# A nanobody against a DUF2442 protein from Erwiniaceae

The target is a DUF2442 domain-containing protein from the bacterial family Erwiniaceae, possibly just one domain of it. The site of interest combines exposed strands with nearby helical turns and a loop. The binder is a 122-residue nanobody, whose variable loops are CDR1, CDR2 and CDR3.

Target sequence: MTALKVTICFSEEFMHVQLEGKERLDIPLQNFPRLLCGTSEQLNRWELSGTGPGIHWDELNEDIDVPSLYEGRDKDQTDGSK

Starting nanobody: QVQLVESGGGSVQPGESLRLSCQASGRLEDLKAVAWYRQAPGKQRELVARIFSDGLRSYGDSAWGRFTISRDNTRNTVYLQMTSLNVEDTAVYYCNGIEITFGPRLVEYDYWGRGTQVTVSS

Predicted starting complex, target first:
């Protein structure tokens, strides 16, 4: 049971992510080479991280903090704070 | 200073598609982000779509999976492909560019185009 809903799906060139209440993001798979090399089945076998709406792929050794995808759009993306 | 020129607006019927273009004066790759905003009569300007220099794209609620933003650095042009248009999409669409200067202090500059009218009516 997740406290915050994350929607994720894939197309040929993009990962499509939406955090509940936020804008839809289309992220080029080229930005995540480990995902780019995965099969459709491997890409669909993601899991939520325990502390928040983070996503990880055990088989592909990739981890994405979904909230930080949105926060990196502020005026100072090096801050990293919530 | 960057100039942004929109084109491709016009009148269409519900269900049709339209592609908007935003051409930048020579430095599209230097922009942190380029976005499409829209403003319908009596409403606030709202984000439609944004594309960042790393290729990440974000879409406002109004796009509902119907609009796609893309970038062609060779032509210094950002596109907004709109499909399944309805009357609620009637608005002036504006191109916005964000430039960040690098130096002892980080400064953001916003550039705006003049807008292009999109009208959806039967």
């Amino acid at each position: 049971m997740t406290a915050l809903k994350v929607t994720i799906c894939f197309s040929e060139e993009f990962m499509h992510v939406q955090l509940e209440g936020k804008e839809r993001l289309d992220i080029p798979l080229q930005n995540f080479p480990r995902l780019l090399c995965g099969t459709s089945e491997q890409l669909n076998r993601w899991e939520l991280s325990g502390t928040g709406p983070g996503i990880h792929w055990d088989e592909l050794n990739e981890d994405i903090d979904v909230p930080s995808l949105y926060e990196g759009r502020d005026k100072d993306q090096t801050d990293g704070s919530k | 200073q960057v100039q942004l020129v929109e084109s491709g607006g016009g009148s269409v019927q519900p269900g049709e598609s339209l592609r908007l273009s935003c051409q930048a004066s020579g430095r599209l790759e230097d922009l942190k982000a380029v976005a499409w905003y829209r403003q319908a009569p009596g409403k606030q300007r709202e984000l439609v779509a944004r594309i960042f220099s790393d290729g990440l794209r974000s879409y406002g609620d109004s796009a509902w999976g119907r609009f796609t933003i893309s970038r062609d650095n060779t032509r210094n042009t950002v596109y907004l492909q709109m499909t399944s248009l309805n009357v609620e999409d009637t608005a002036v669409y504006y191109c916005n560019g964000i430039e960040i200067t690098f130096g002892p202090r980080l400064v953001e500059y916003d550039y705006w185009g003049r807008g292009t009218q999109v009208t959806v009516s039967s």

Residues are numbered sequentially along each chain, not by an antibody scheme. On the target, Phe14 and Glu23 through Pro28 lie in strands, Asn31 and Leu69 through Glu71 in helices, and Gly72 through Asp74 in a loop.

Every structure here, and every gain, loss or tie, is a computational estimate rather than a measurement. Each step edits the baseline, the best design so far, and is compared with it.

## CDR2 and neighbouring CDR1

Step 1 changes binder Asp54 to Asn and Leu56 to Ile, both in CDR2. Neither old residue has known contacts, because the starting design cannot be placed reliably on the target. Put simply, the pair is predicted to make this binder stick far more tightly, and it becomes the baseline. Asn54 hydrogen-bonds to target Asp74 and the Gly72 backbone, and makes a backbone hydrogen bond to target Asn31. Ile56 rests against target Ile27, Gly72 and Asp74. Removing a negative charge beside Asp74 plausibly helps, but this step cannot divide the credit.

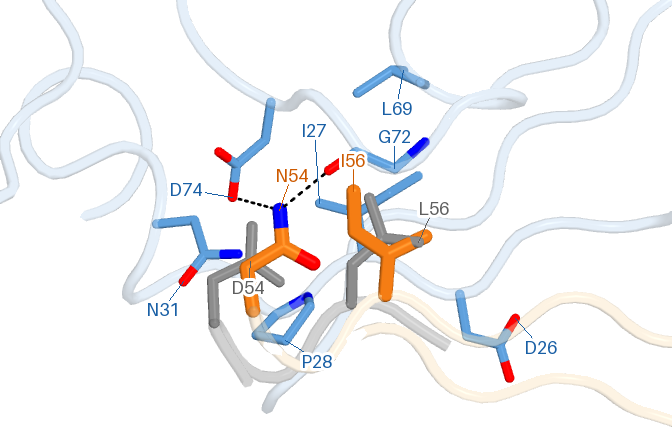
Asp54 to Asn and Leu56 to Ile near target Ile27, Asn31, Gly72 and Asp74, with old side chains gray, new ones orange and target residues blue. These views use one predicted model apiece and draw its polar contacts as dashes; some don't hold up in repeat predictions, and the text doesn't count them.

Step 2 changes Phe52 to Gln and Ile56 to Glu. Phe52 lies against target Glu71 and Gly72, and Ile56 against Ile27, Gly72 and Asp74. The pair is expected to make the nanobody bind far worse, and no reliable placement emerges. Two nonpolar side chains have become polar, one bringing negative charge to an acidic patch, so either could be responsible.

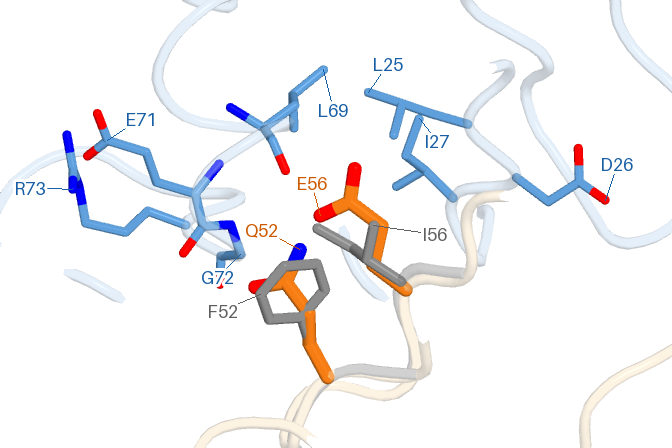
Phe52 to Gln and Ile56 to Glu, overlaid on the earlier pose, near target Ile27, Glu71 and Gly72.

Step 3 changes Lys32 to Leu in CDR1, where the lysine only grazes target Glu71. With this edit, the modelled complex seems far more loosely bound, and its arrangement becomes uncertain. So faint a contact does not explain the loss, though attraction between lysine and the acidic surface may contribute.

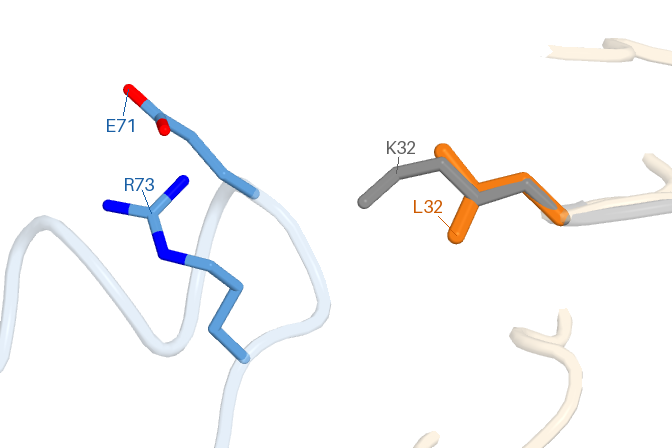
Lys32 to Leu, overlaid on the earlier pose, near target Glu71 and Arg73.

Step 4 changes Phe52 to Met, replacing the ring that covers target Glu71 and Gly72. The computed result is much weaker binding. Met52 keeps only Gly72. Binder Asn54 loses its bond to the Gly72 backbone, and Ile56 leaves Gly72 while gaining target Leu25 and Leu69. Glycine leaves its backbone exposed, and a flat ring probably covers it better than a flexible chain does.

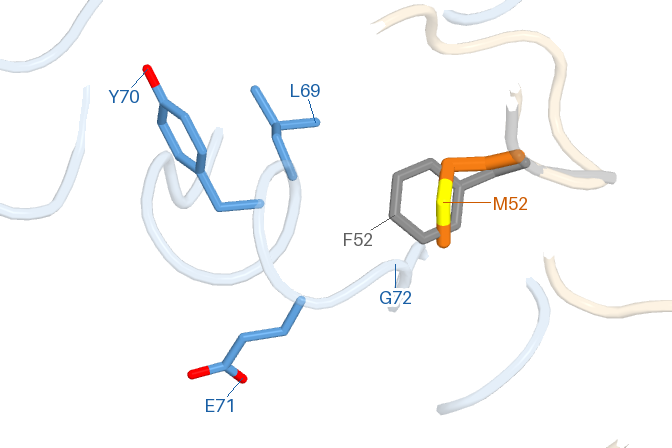
Phe52 to Met beside target Leu69 through Gly72.

## CDR2 along the target's strand and loop

Step 5 changes Ser58 to Ala, where the serine brushes target Glu23, Arg24 and Leu25. The variant is predicted to bind more strongly and becomes the baseline. Ala58 brushes the same residues, so the contacts do not explain the gain. Perhaps a partly covered hydroxyl lacking a good partner is better removed.

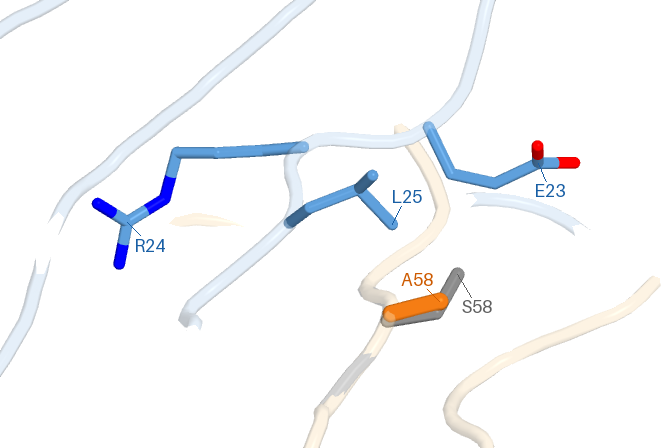
Ser58 to Ala beside target Glu23, Arg24 and Leu25.

Step 6 changes Ile56 to Leu, restoring the original residue at the spot touching target Ile27, Gly72 and Asp74. Put simply, the edit is predicted to make this binder stick far less tightly. The model no longer settles on a position for it. Both residues are equally large and similarly greasy, so shape is the likely difference: isoleucine branches nearer the backbone. This isolates Ile56 as important, without showing what Asn54 adds.

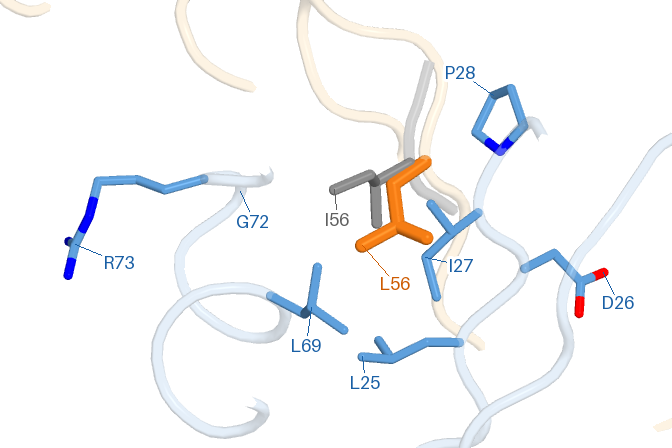
Ile56 to Leu, overlaid on the earlier pose, near target Ile27, Leu69 and Gly72.

Step 7 changes Phe52 to Leu and Ile56 to Phe, the two residues that share target Gly72. The pair is expected to make the nanobody bind much worse, and no trustworthy pose results. Both positions remain hydrophobic, which again suggests that shape matters, although the edits are not separated here.

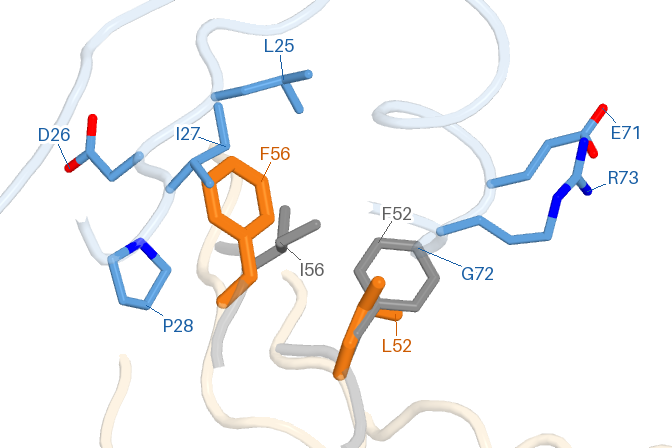
Phe52 to Leu and Ile56 to Phe, overlaid on the earlier pose, near target Ile27, Glu71 and Gly72.

Step 8 changes Phe52 to Leu alone, at the contact with target Glu71 and Gly72. With this edit, the modelled complex seems far more loosely bound. Leu52 reaches only Gly72, Asn54 loses its bond to target Asp74, and Ile56 comes off Gly72. The ring appears to help position its CDR2 neighbours as well as making contacts itself.

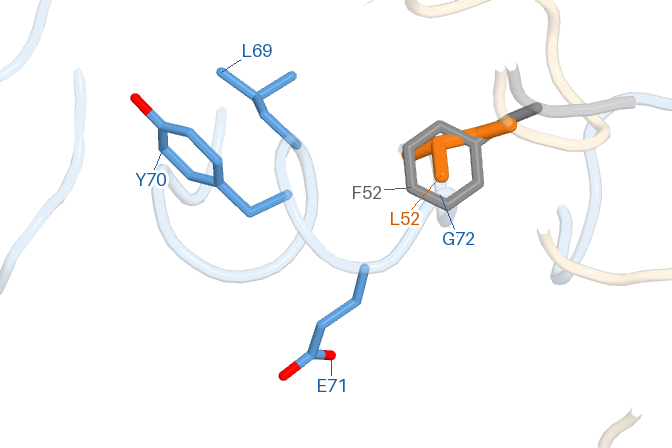
Phe52 to Leu beside target Leu69 through Gly72.

Step 9 changes Phe52 to Leu and Asn54 to Lys. The ring covers target Glu71 and Gly72, while the asparagine bonds to Asn31, Gly72 and Asp74. The computed outcome is far weaker binding. Leu52 only skims the ring's partners, Lys54 retains just the backbone bond to Asn31, and Ile56 gains target Leu69. Since Leu52 alone causes a large predicted loss, we learn only that lysine does not rescue it.

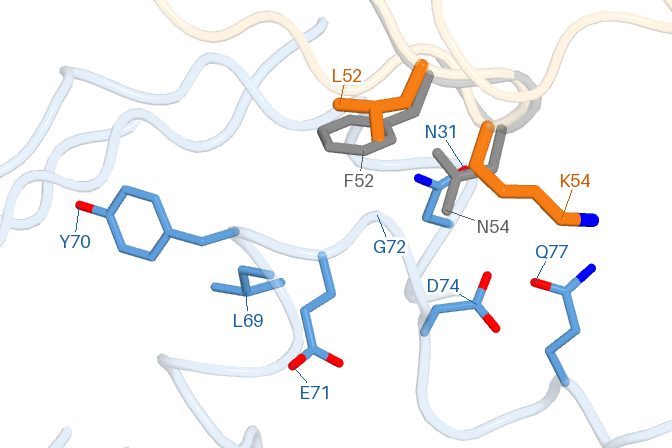
Phe52 to Leu and Asn54 to Lys near target Asn31, Glu71, Gly72 and Asp74.

Step 10 changes Gly55 to Ala and Ile56 to Ser. Gly55 lightly touches target Asp26 and Pro28, and Ile56 spans Ile27, Gly72 and Asp74. The variant is predicted to bind less strongly. Ala55 keeps the light contacts, but Ser56 reaches only Ile27, and binder Arg57 no longer leans on target Asp26. Serine is probably too small to bridge strand and loop, though alanine may also strain the CDR2 turn.

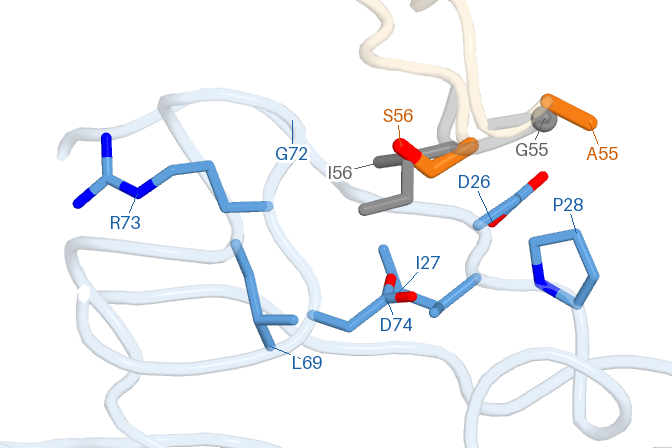
Gly55 to Ala and Ile56 to Ser near target Asp26, Ile27, Pro28 and Gly72.

## CDR3 and the two sides of the CDR2 contact

Step 11 changes Phe52 to Met and, in CDR3, Phe102 to Trp. Phe52 covers target Glu71 and Gly72, whereas Phe102 has no lasting contact. Put simply, the pair is predicted to make this binder stick less tightly. Met52 just grazes those residues, Trp102 finds no steady partner, and Ile56 again trades Gly72 for target Leu25 and Leu69. The missing ring is the likely cause. The drop is smaller than in step 4, but the baseline also differs, so Trp102 cannot be credited.

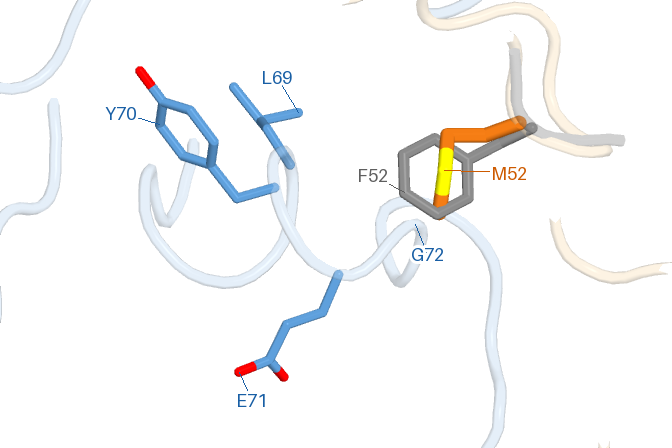
Phe52 to Met beside target Leu69 through Gly72.

Step 12 changes Tyr59 to Thr and, in CDR3, Leu106 to Ala. Tyr59 pairs backbone to backbone with target Arg24 and lies against Asp26, while Leu106 has no stable contact. The pair is expected to make the nanobody bind about the same, and the baseline stays. Thr59 keeps the backbone bond but loses Asp26, Ala106 remains unengaged, and binder Asp61 gains a hydrogen bond to target Gln18. Position 59 seems to contribute mainly through its backbone.

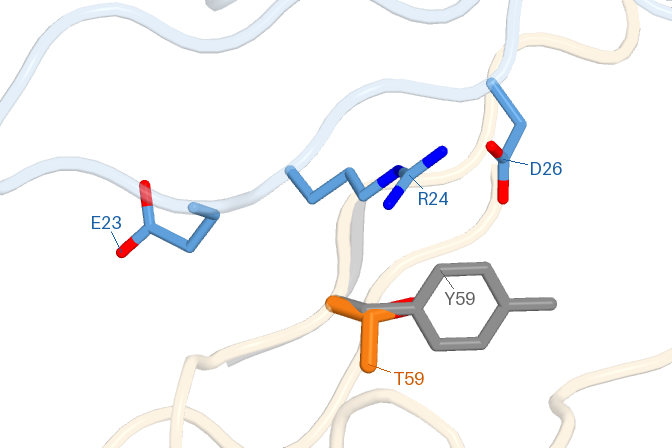
Tyr59 to Thr near target Glu23, Arg24 and Asp26.

Step 13 changes Arg57 to Tyr. The arginine lies against target Phe14 and Asp26 and shares a backbone hydrogen bond with Asp26. With this edit, the modelled complex seems more loosely bound. Tyr57 keeps Phe14 and the backbone bond but loses the packing against Asp26. Binder Arg50 gains a salt bridge to target Glu23, and Ala58 moves against that residue, without making up the difference. A long, positive side chain probably suits the acidic Asp26 better.

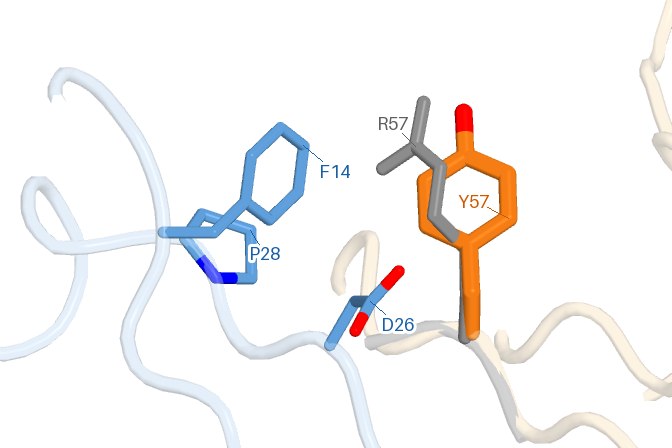
Arg57 to Tyr near target Phe14, Asp26 and Pro28.

Step 14 changes Tyr59 to Thr and Phe102 to Gly. Tyr59 contacts target Arg24 and Asp26, and Phe102 has no regular partner. Computed binding is essentially unaltered, so neither edit is kept. Thr59 again holds only the backbone bond to Arg24, and Gly102 makes no lasting contact. Binder Arg57 now forms a salt bridge with target Asp26, which may offset the lost ring contact.

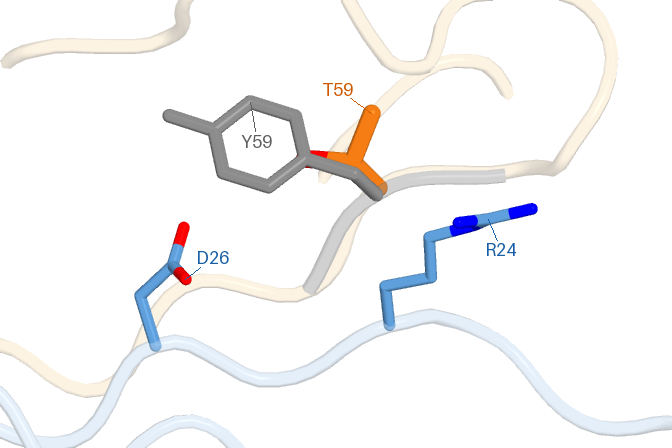
Tyr59 to Thr near target Arg24 and Asp26.

Step 15 changes Phe52 to Ser, at the contact with target Glu71 and Gly72. The variant is predicted to bind far less strongly. Ser52 scarcely reaches Gly72, Asn54 loses its bond to target Asp74, and Ile56 loses Gly72. The same neighbouring losses occur with leucine, supporting the idea that the ring steadies this region.

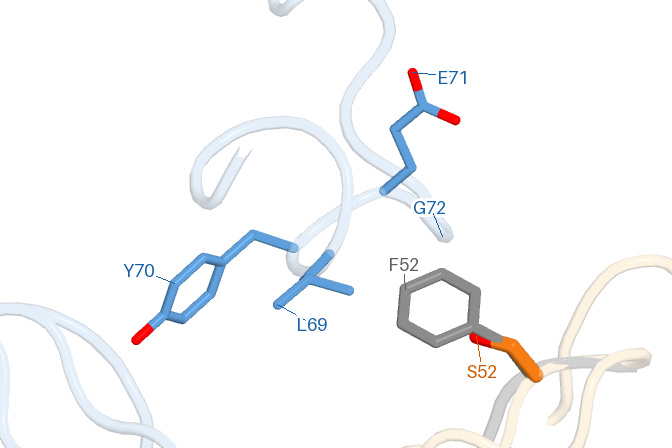
Phe52 to Ser beside target Leu69 through Gly72.

Step 16 changes Asn54 to Arg and Leu106 to Asp. Asn54 bonds to target Asn31, Gly72 and Asp74, and Leu106 has no steady contact. Put simply, the pair is predicted to leave this binder sticking much as before, and the baseline stays. Arg54 keeps the backbone bond to Asn31, loses the Gly72 bond, and lies against Asp74 with a salt bridge. Ile56 gains target Leu69, while Asp106 stays unengaged. One set of polar contacts apparently substitutes for another.

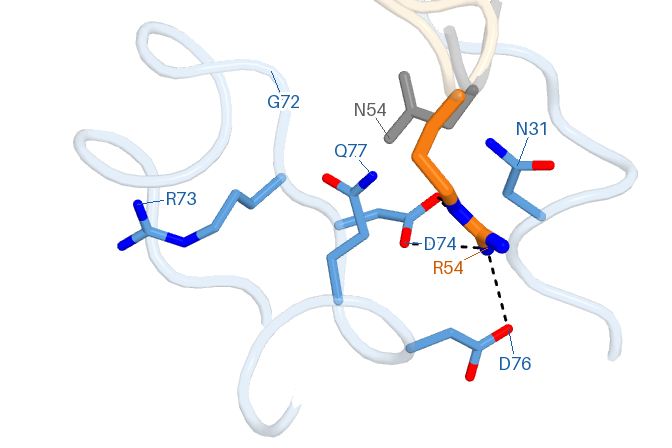
Asn54 to Arg near target Asn31, Gly72 and Asp74.

## The whole interface

The best design comes from step 5 and carries Asp54 to Asn, Leu56 to Ile and Ser58 to Ala. It is predicted to bind far better than the start, with a moderately confident interface.

Final nanobody: QVQLVESGGGSVQPGESLRLSCQASGRLEDLKAVAWYRQAPGKQRELVARIFSNGIRAYGDSAWGRFTISRDNTRNTVYLQMTSLNVEDTAVYYCNGIEITFGPRLVEYDYWGRGTQVTVSS

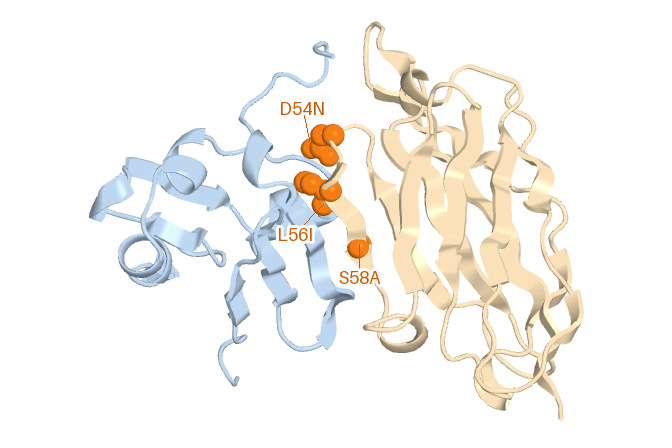
The final complex, with the target pale blue, the binder pale orange and side chains that differ from the start as orange spheres.

The predictions favor a binder that grips this target through CDR2, supported by framework Leu47 against target Glu23 and Trp64 against target Arg24. They favor the flat ring of Phe52 over target Glu71 and Gly72, and the branched Ile56 between target Ile27 and the loop. Binder position 54 suits a hydrogen-bond donor facing target Asp74, with Asn and apparently Arg both serving.

Along the strand, the predictions favor backbone pairing from binder positions 57 and 59 to target Asp26 and Arg24, with a positive Arg at 57 and a small, nonpolar Ala at 58. The side chain at 59 looks adaptable, as do CDR3 positions 102 and 106, though these were only edited in pairs. The predictions argue against losing the ring at 52, reshaping Ile56 even to leucine, putting Tyr at 57, or replacing Lys32 with Leu, however slight its contact looks.